The target is the DNA-binding transcriptional regulator YbjK from Crossiella.

Target sequence: MSNEQPTRREAIADAAIEVLAEHGSRGLTHRAVDAKAGIAAGSTSYYFRTRLALLEAAQARVAQRQLALMTAFAAAEPKSALELAQLITGNMHAIRADPTLTIAMMELTLEAVRRPELRPGVAEARNLFVDWQDRMLRAIGGPDPSPDLTQLLASLGTGMVVELLSLGDAAPAAFFDAEAQARNFHRLLGNY

Starting minibinder sequence: MSKLEELIEDLKKSDNEFLRQLAEMFENRVKEGPDEETKEFALEYLKTVAKGLGFDVSEYEED

Predicted structure:
């Protein structure tokens, strides 16, 4: 994957992510994306002929950008529950500061409820997250998690992110407390 | 010195204890030489976290 200049397709997909975050899936039109990207009318439909193709492109780009985050966590090589919790807490701060990618992901997930064509991409992104999570848990020396526990933790992570954004200033202080998060990891992992 | 290393040094001296701890975690691992793509992702993560906590990251925003 090149990380120098986005291709025209990638720039359009990034603009679609922004439209999704600002206006929801109902606002996602070829015209809105052209305007957001600052490109000539008709450009988005040239690359992504249908709205479904545009949604699929946005989903793939969200997954690509989420993989970059997972790579950054791997570079930190956390060695303890506290270190992993510090990385996760940092991500909570990052999402609150710039929620664009996360809101787009949530919009696309909801679209997949109504559009079965999007479900494989949602599942693939979730599987990448579950695999990453399992690797991190093993790296910090926790017990071997069962497949059921790993799936539940991924669902809890999604819930935390939804609540982080939907609750705003009322979001639990614990979301930003790495020591509390590390204690929760021990309760969930060490007692099972 | 790479932009990642420069940011890590700046964060280690910040008034924010969380940012100092996070920067130290990355510094201890970055010495083992991850590839350039991985360093770019780490830089982006740290910039975004720091910005969220009020640190001025403007000198790191240009491509």

Every structure and binding effect described here is a computational prediction, not a measurement.

## Variant 1: Met25

Once methionine 25 to phenylalanine is in the binder, predicted affinity is lower, so the starting design remains the baseline. Met25, on helix 2, lies against target Ala76, Glu83, Gln86 and Leu87. The ring loses Gln86, and the hydrogen bond from binder Gln21 to that residue also goes. Binder Leu22 and Phe26 lose packing, although Phe41 gains some. A flexible chain probably fits here better than a rigid ring.

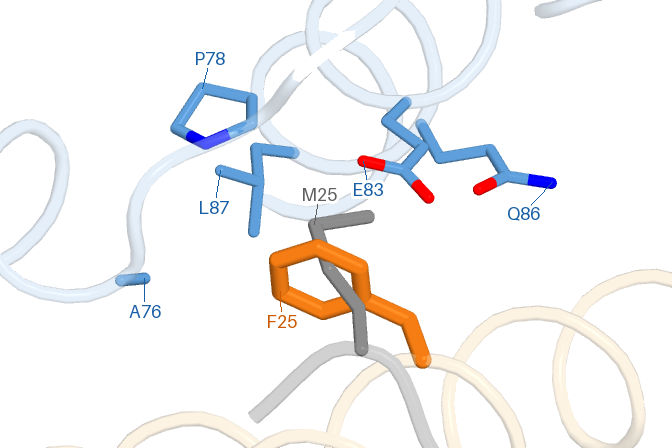
Methionine 25 to phenylalanine, with the old side chain gray, the new one orange, and target Ala76, Glu83, Gln86 and Leu87 blue. In every panel, a dashed line is a polar contact in that particular model; the text counts only contacts that most of the models share.

## Variant 2: Phe26

All told, the phenylalanine 26 to tyrosine variant is predicted to bind more strongly, and it becomes the baseline. This helix 2 ring keeps target Ala76 and Leu87, adds Ala75 and forms a hydrogen bond to the backbone of target Ala72. Binder Glu32 also no longer sits near the like charge of target Glu77. The hydroxyl seems to add polar bonding capacity without spoiling the ring's fit.

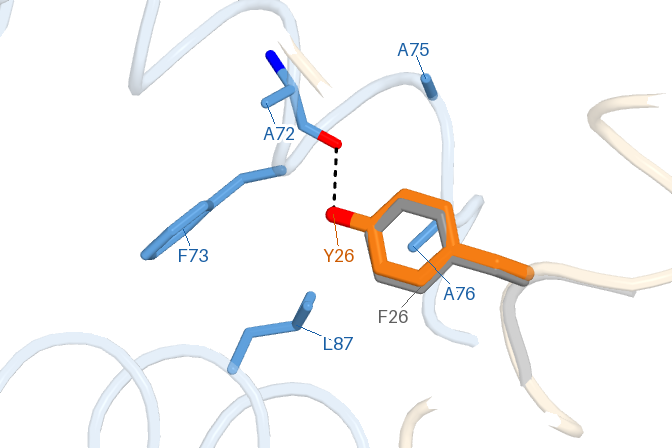
Phenylalanine 26 to tyrosine, with target Ala72, Ala75, Ala76 and Leu87.

## Variant 3: Phe41 and Leu53

Assessed with phenylalanine 41 to tryptophan and leucine 53 to isoleucine, both on helix 3, the binder is predicted to underperform the baseline. Neither is kept. Trp41 retains target Ala68 but trades Thr71 for Asn3, while Ile53 meets target His93 as leucine does. Binder Leu22 loses target Leu87. Either the larger ring or the altered branching could be responsible.

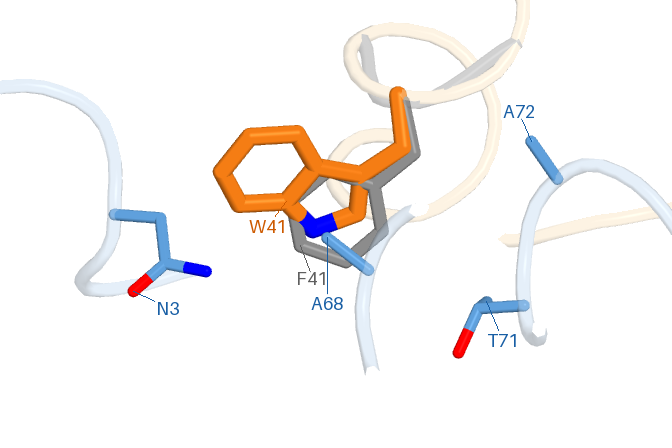
Phenylalanine 41 to tryptophan, with target Asn3, Ala68 and Thr71.

## Variant 4: Tyr26 and Lys51

Following tyrosine 26 to phenylalanine and lysine 51 to arginine, the binder is expected to bind less tightly, and the baseline stands. Without its hydroxyl, residue 26 loses the hydrogen bond to target Ala72 and the packing against Ala75. Position 51, on helix 3, has no lasting target contact with either side chain, so the reversal at 26 is the likelier cause.

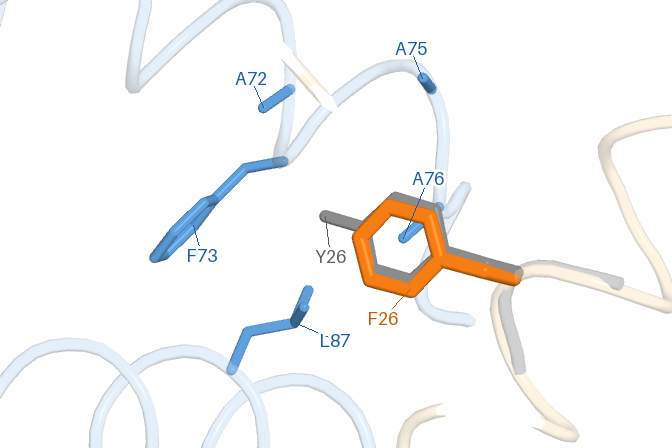
Tyrosine 26 to phenylalanine, with target Ala72, Ala75, Ala76 and Leu87.

## Variant 5: Glu37 and Ala42

Glutamate 37 to glutamine with alanine 42 to methionine gives a predicted affinity gain, and both helix 3 substitutions enter the baseline. Ala42 only grazes target Ala72, whereas the longer, nonpolar Met42 rests against target Ala75. Residue 37 makes no steady contact in either form.

The pose also shifts. Binder Phe41 reaches target Ala75, and binder Glu32 gains a salt bridge with target Lys79 while nearing the like-charged Glu77. Binder Gln21 loses its hydrogen bond, Met25 leaves target Gln86, and binder Leu22 leaves target Leu87. The new contacts plausibly outweigh these losses, but neither substitution can be credited alone.

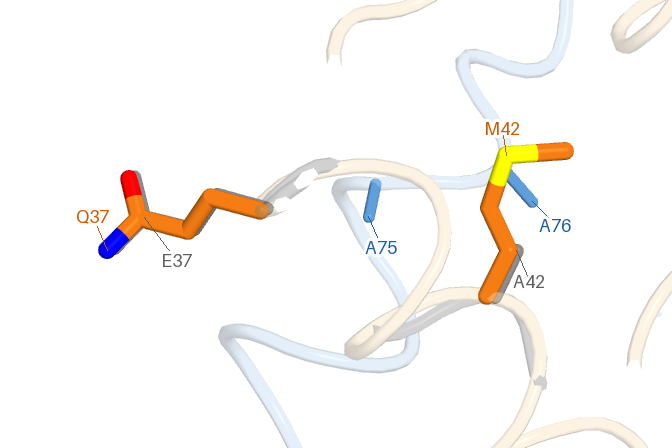
Alanine 42 to methionine and glutamate 37 to glutamine, with target Ala75 and Ala76 and the earlier binder laid onto the variant's pose.

## Variant 6: Met25

Due to methionine 25 to phenylalanine, now made in the updated baseline, the modelled interaction is severely undermined. Methionine stays. It nestles among target Ala76, Pro78, Glu83 and Leu87, whereas the phenylalanine variant cannot be placed reliably on the target. Since this is the only substitution, it strengthens the inference that the site accommodates a ring poorly.

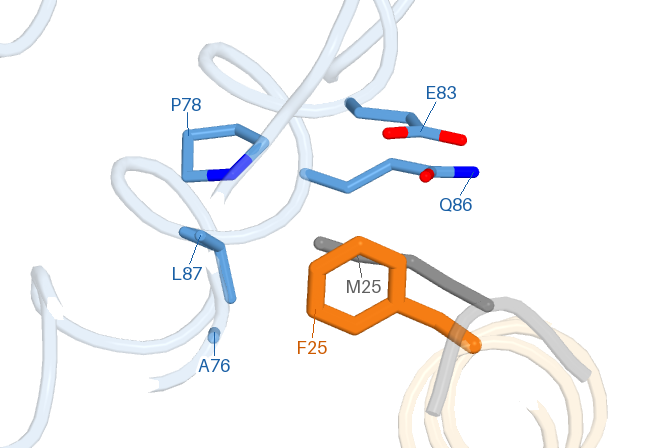
Methionine 25 to phenylalanine, with target Ala76, Pro78, Glu83 and Leu87.

## Variant 7: Met25, Tyr45 and Leu53

Once methionine 25 to tyrosine, tyrosine 45 to phenylalanine and leucine 53 to phenylalanine are in the sequence, predicted affinity is far lower, and all are dropped. No dependable bound structure emerges. The variant puts another ring at 25, adds bulk beside target His93, and removes the hydroxyl from binder Tyr45, a helix 3 residue that hydrogen-bonds to the backbone of target Leu87. Any of these may contribute.

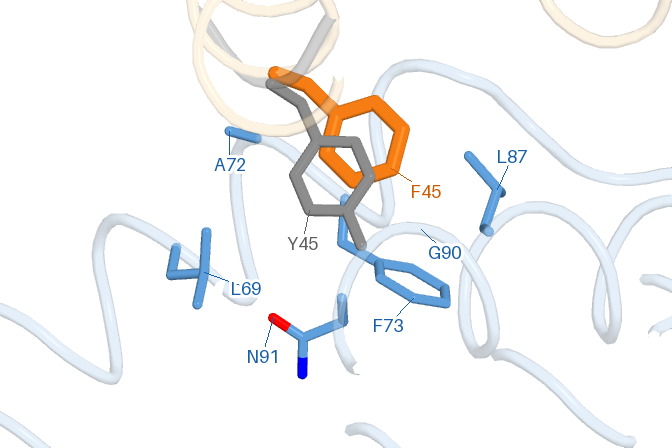
Tyrosine 45 to phenylalanine, laid onto the earlier pose, with target Leu69, Phe73, Leu87 and Asn91.

## Variant 8: Glu32, Leu53 and Asp63

All told, the variant with glutamate 32 to aspartate, leucine 53 to alanine and aspartate 63 to glutamate is predicted to bind about as well as the baseline, which is retained. Asp32, on helix 2, keeps the salt bridge to target Lys79 without lying close to Glu77. Ala53 still meets target His93, and the binder's last residue has no stable contact either way. Shorter side chains appear tolerable at 32 and 53.

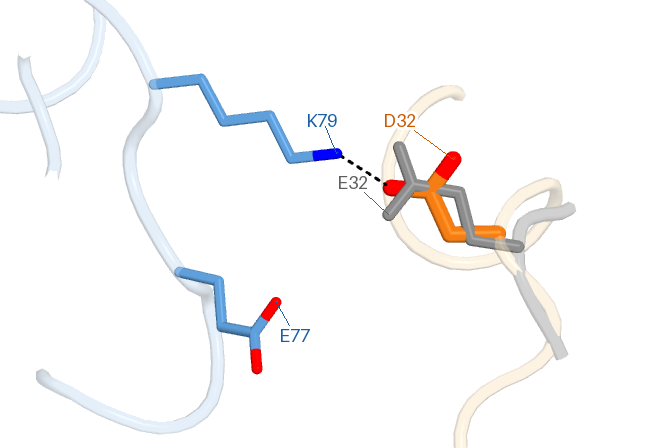
Glutamate 32 to aspartate, with target Glu77 and Lys79.

## Variant 9: Met25 and Gly52

Following methionine 25 to phenylalanine and glycine 52 to alanine, the binder is expected to bind far less tightly, and neither is carried forward. In the baseline, Gly52 on helix 3 skims target His93, Ala94 and Ala97. The variant's placement is too uncertain to read contacts from. Phe25 alone already causes a large predicted loss, so this says little about Ala52.

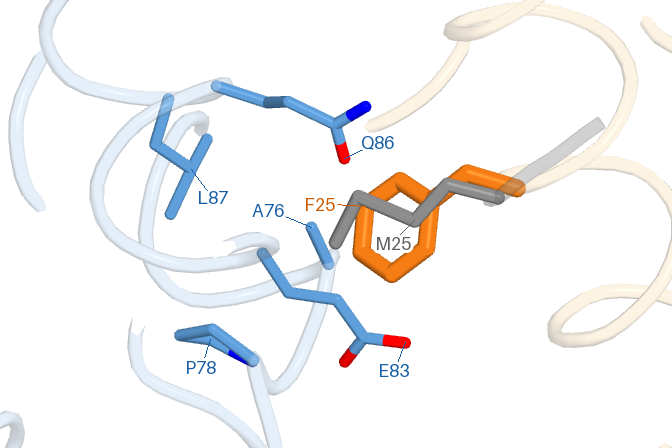
Methionine 25 to phenylalanine, beside target Ala76, Pro78, Glu83 and Leu87.

## Variant 10: Ser14

Assessed with serine 14 to threonine, the binder is predicted to perform much like the baseline, so serine stays. Neither side chain at this loop position holds a contact with the target. An extra methyl group away from the interface presumably has little to act on.

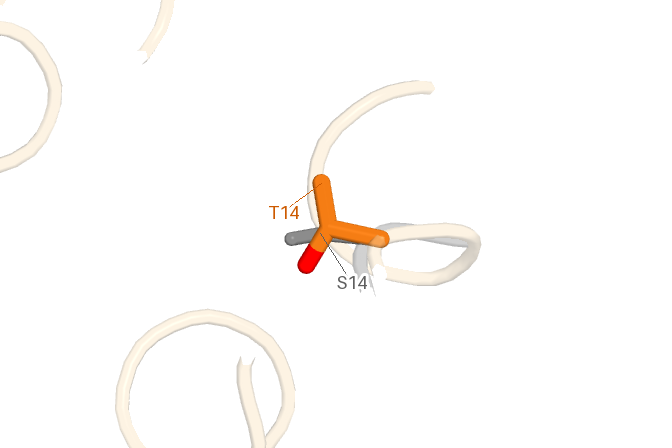
Serine 14 to threonine, with no target residue near enough to draw.

## Variant 11: Phe41 and Tyr45

Phenylalanine 41 to threonine with tyrosine 45 to phenylalanine gives a large predicted affinity loss, and the baseline stands. Thr41 keeps target Ala75 and exchanges Thr71 for Ala72, which binder Glu44 no longer contacts. Phe45 still lies against target Ala72, Phe73 and Leu87, but loses Leu69 and the hydrogen bond to the Leu87 backbone. Such a bond can fix a ring's orientation, so its loss is a reasonable suspect, although Thr41 may share the cost.

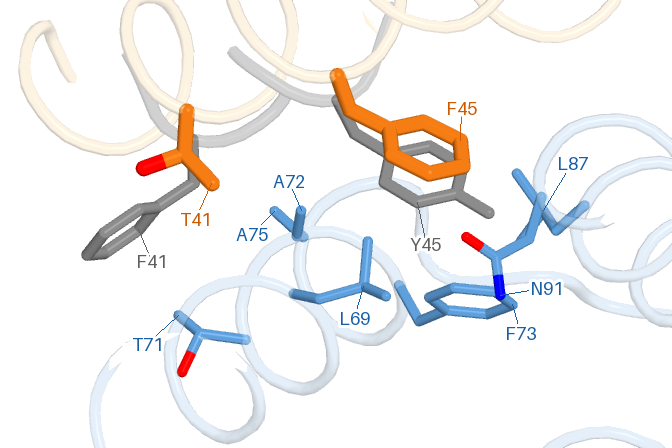
Tyrosine 45 to phenylalanine and phenylalanine 41 to threonine, with target Leu69, Ala72, Phe73, Ala75 and Leu87.

## Variant 12: Tyr26

Due to tyrosine 26 to phenylalanine, the computed interaction is undermined, and tyrosine is retained. Both rings contact target Ala76 and Leu87, and in this baseline Tyr26 no longer shows its hydrogen bond, so its own contacts do not explain the difference. The effect may be indirect: binder Glu44 loses target Ala72, and binder Tyr45 loses target Leu69.

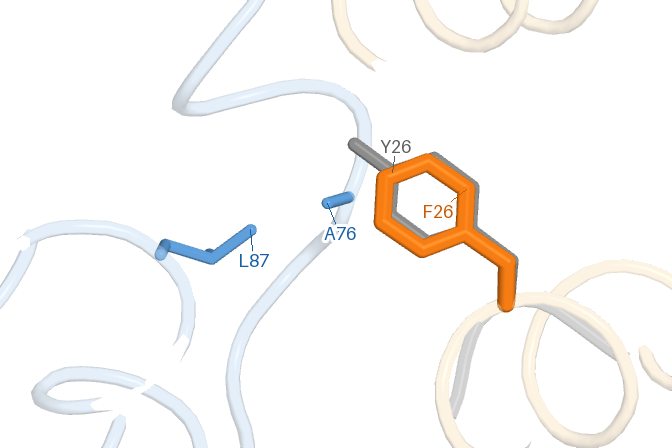
Tyrosine 26 to phenylalanine, with target Ala76 and Leu87.

## Variant 13: Gln21, Tyr26 and Arg29

Once glutamine 21 to lysine, tyrosine 26 to leucine and arginine 29 to glycine are in helix 2, predicted affinity is lower, and none is kept. Residue 21 only brushes target Gln86 either way, and Leu26 keeps target Ala76 but loses Leu87. Arg29 lies along target Ala76, Glu77 and the like-charged Lys79, and forms a salt bridge with Glu83. Glycine gives up nearly all of this and also tends to destabilize helices.

Binder Glu32 loses its salt bridge too. Fresh packing by binder Leu22, Met25 and Glu32 apparently fails to compensate.

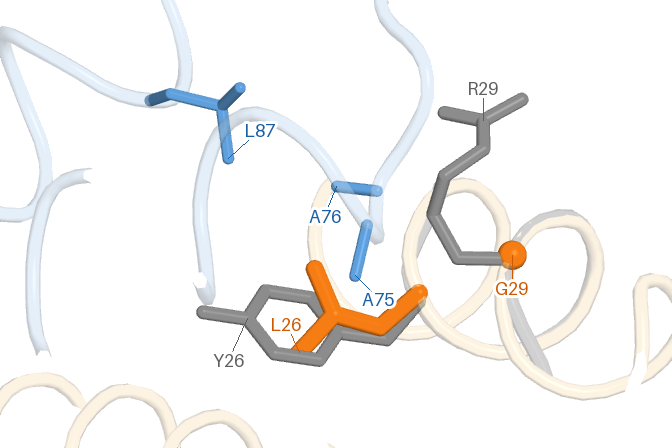
Arginine 29 to glycine and tyrosine 26 to leucine, with target Ala75, Ala76 and Leu87 and the earlier binder laid onto the variant's pose.

## Variant 14: Thr38, Gly52 and Asp63

All told, the variant with threonine 38 to tyrosine, glycine 52 to valine and aspartate 63 to serine is predicted to bind far more weakly and is set aside. It yields no trustworthy complex. In the baseline, Thr38 on helix 3 grazes target Ala75, binder Gly52 faces target His93, Ala94 and Ala97, and binder Asp63 has no steady partner. A large ring at 38 or a branched side chain at 52 might crowd the target.

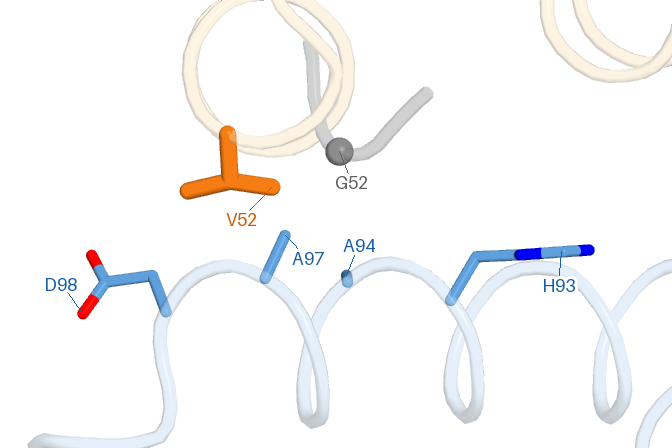
Glycine 52 to valine, with target His93, Ala94, Ala97 and Asp98.

## Variant 15: Tyr26 and Glu62

Assessed with tyrosine 26 to tryptophan and glutamate 62 to leucine, the binder is predicted to fall far short of the baseline, which stays. Trp26 keeps target Ala76 and Leu87, but neighbouring binder Met25 loses target Ala76 and Pro78. Binder Arg29 gains hydrogen bonds to the target backbone at Ala76 and Glu77. Loop residue 62 gives up only a glancing contact with target Asn3. The larger ring may be displacing Met25, though the pair does not isolate this.

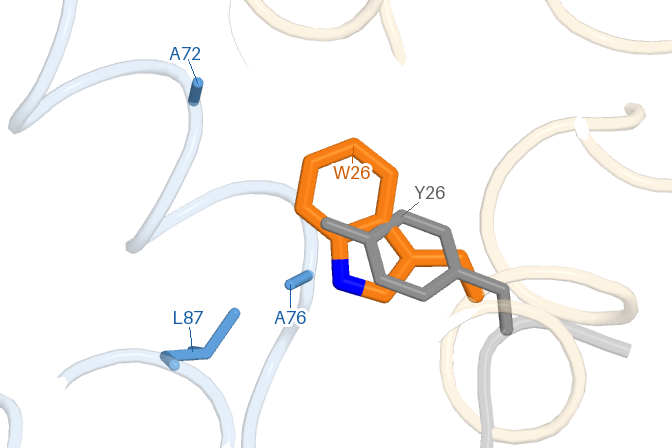
Tyrosine 26 to tryptophan, with target Ala72, Ala76 and Leu87.

## Variant 16: Phe41, Thr48 and Gly52

Following phenylalanine 41 to alanine, threonine 48 to methionine and glycine 52 to alanine, the binder is expected to bind more tightly, and all three join the baseline. Ala41 gives up the ring's packing against target Thr71 and Ala75, only skimming Ala72 and Ala75. Where Thr48 scarcely reaches target Ala94, Met48 settles against both it and target Leu69. Ala52 firms up contact with target His93 and Ala94, and binder Tyr45 adds a hydrogen bond to the backbone of target Asn91. Redistributing nonpolar bulk along helix 3 may seat it better, but the gain belongs to the combination.

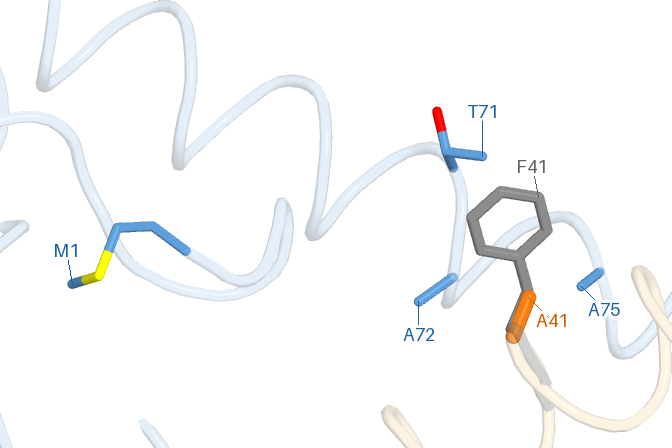
Phenylalanine 41 to alanine, with target Thr71, Ala72 and Ala75.

## Variant 17: Leu22, Ala41 and Met42

Combining leucine 22 to isoleucine, alanine 41 to arginine and methionine 42 to alanine gives a large predicted affinity loss, and the baseline is unchanged. No convincing bound arrangement is found. The variant alters the branching of a helix 2 residue now resting on target Gln86, puts a long charged chain by target Ala72 and Ala75, and removes the methionine that covers Ala75. Their effects cannot be separated.

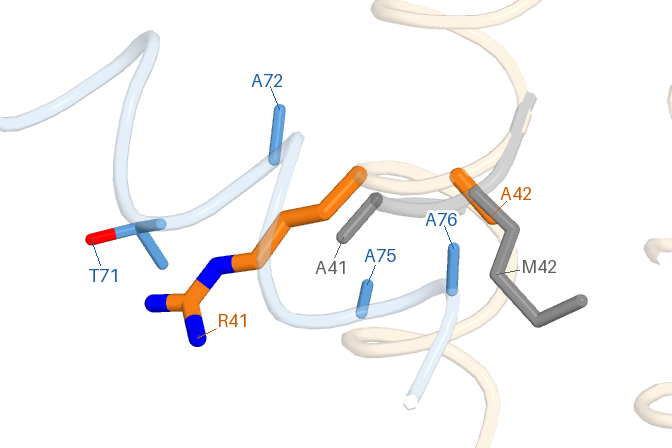
Alanine 41 to arginine and methionine 42 to alanine, with target Thr71, Ala72, Ala75 and Ala76.

## Variant 18: Arg29 and Ala41

Due to arginine 29 to tyrosine and alanine 41 to arginine, the predicted interaction is severely undermined, and neither is adopted. The binder's position is again unresolved. Tyrosine cannot replace the salt bridge from Arg29 to target Glu83, and the target alanines near position 41 offer arginine no opposite charge. Both are plausible causes, but neither is tested alone.

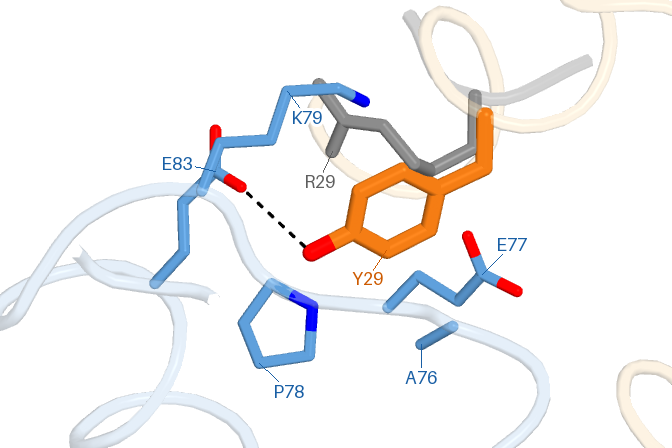
Arginine 29 to tyrosine, with target Ala76, Glu77, Lys79 and Glu83.

## What the predictions favor

Variant 16 is the best design overall, with a confidently modelled interface and far better predicted binding than the start. It carries the substituted residues Tyr26, Gln37, Ala41, Met42, Met48 and Ala52.

Final sequence: MSKLEELIEDLKKSDNEFLRQLAEMYENRVKEGPDEQTKEAMLEYLKMVAKALGFDVSEYEED

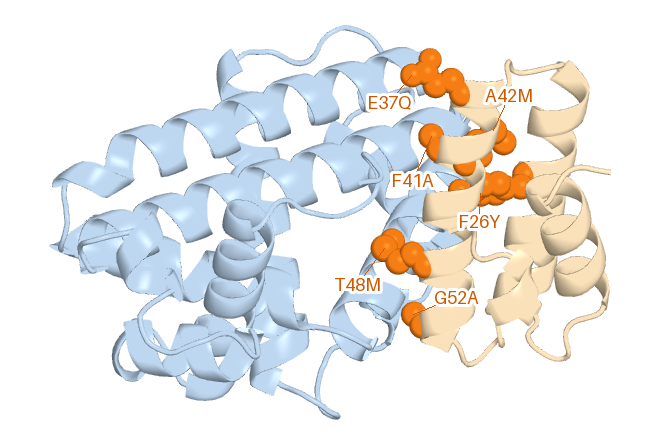
The whole final complex, with the target pale blue, the binder pale orange and side chains that differ from the start as orange spheres.

The predictions favor a largely nonpolar face on binder helices 2 and 3. Single substitutions give the clearest evidence: a flexible methionine at 25 and a tyrosine at 26, both against target Ala76 and Leu87. Combined substitutions suggest keeping arginine at 29 for target Glu83, and tyrosine at 45 to pack against target Phe73 and hydrogen-bond to the backbone of Leu87 and Asn91. Either acidic side chain at 32 pairs with target Lys79.

Along helix 3, the favored combinations place methionines at 42 and 48, reaching target Ala75, Leu69 and Ala94, and small alanines at 41 and 52. Binder Phe18 and Val49 cover the area around target Gly90 but are never varied. Binder Leu22 and Leu53 complete the face against target Gln86 and His93.

The predictions disfavor an aromatic ring at 25 and replacement of Tyr26. With less certainty, because these changes come in groups, they also argue against losing Arg29 or the Tyr45 hydroxyl, and against arginine or tryptophan at 41 and valine at 52.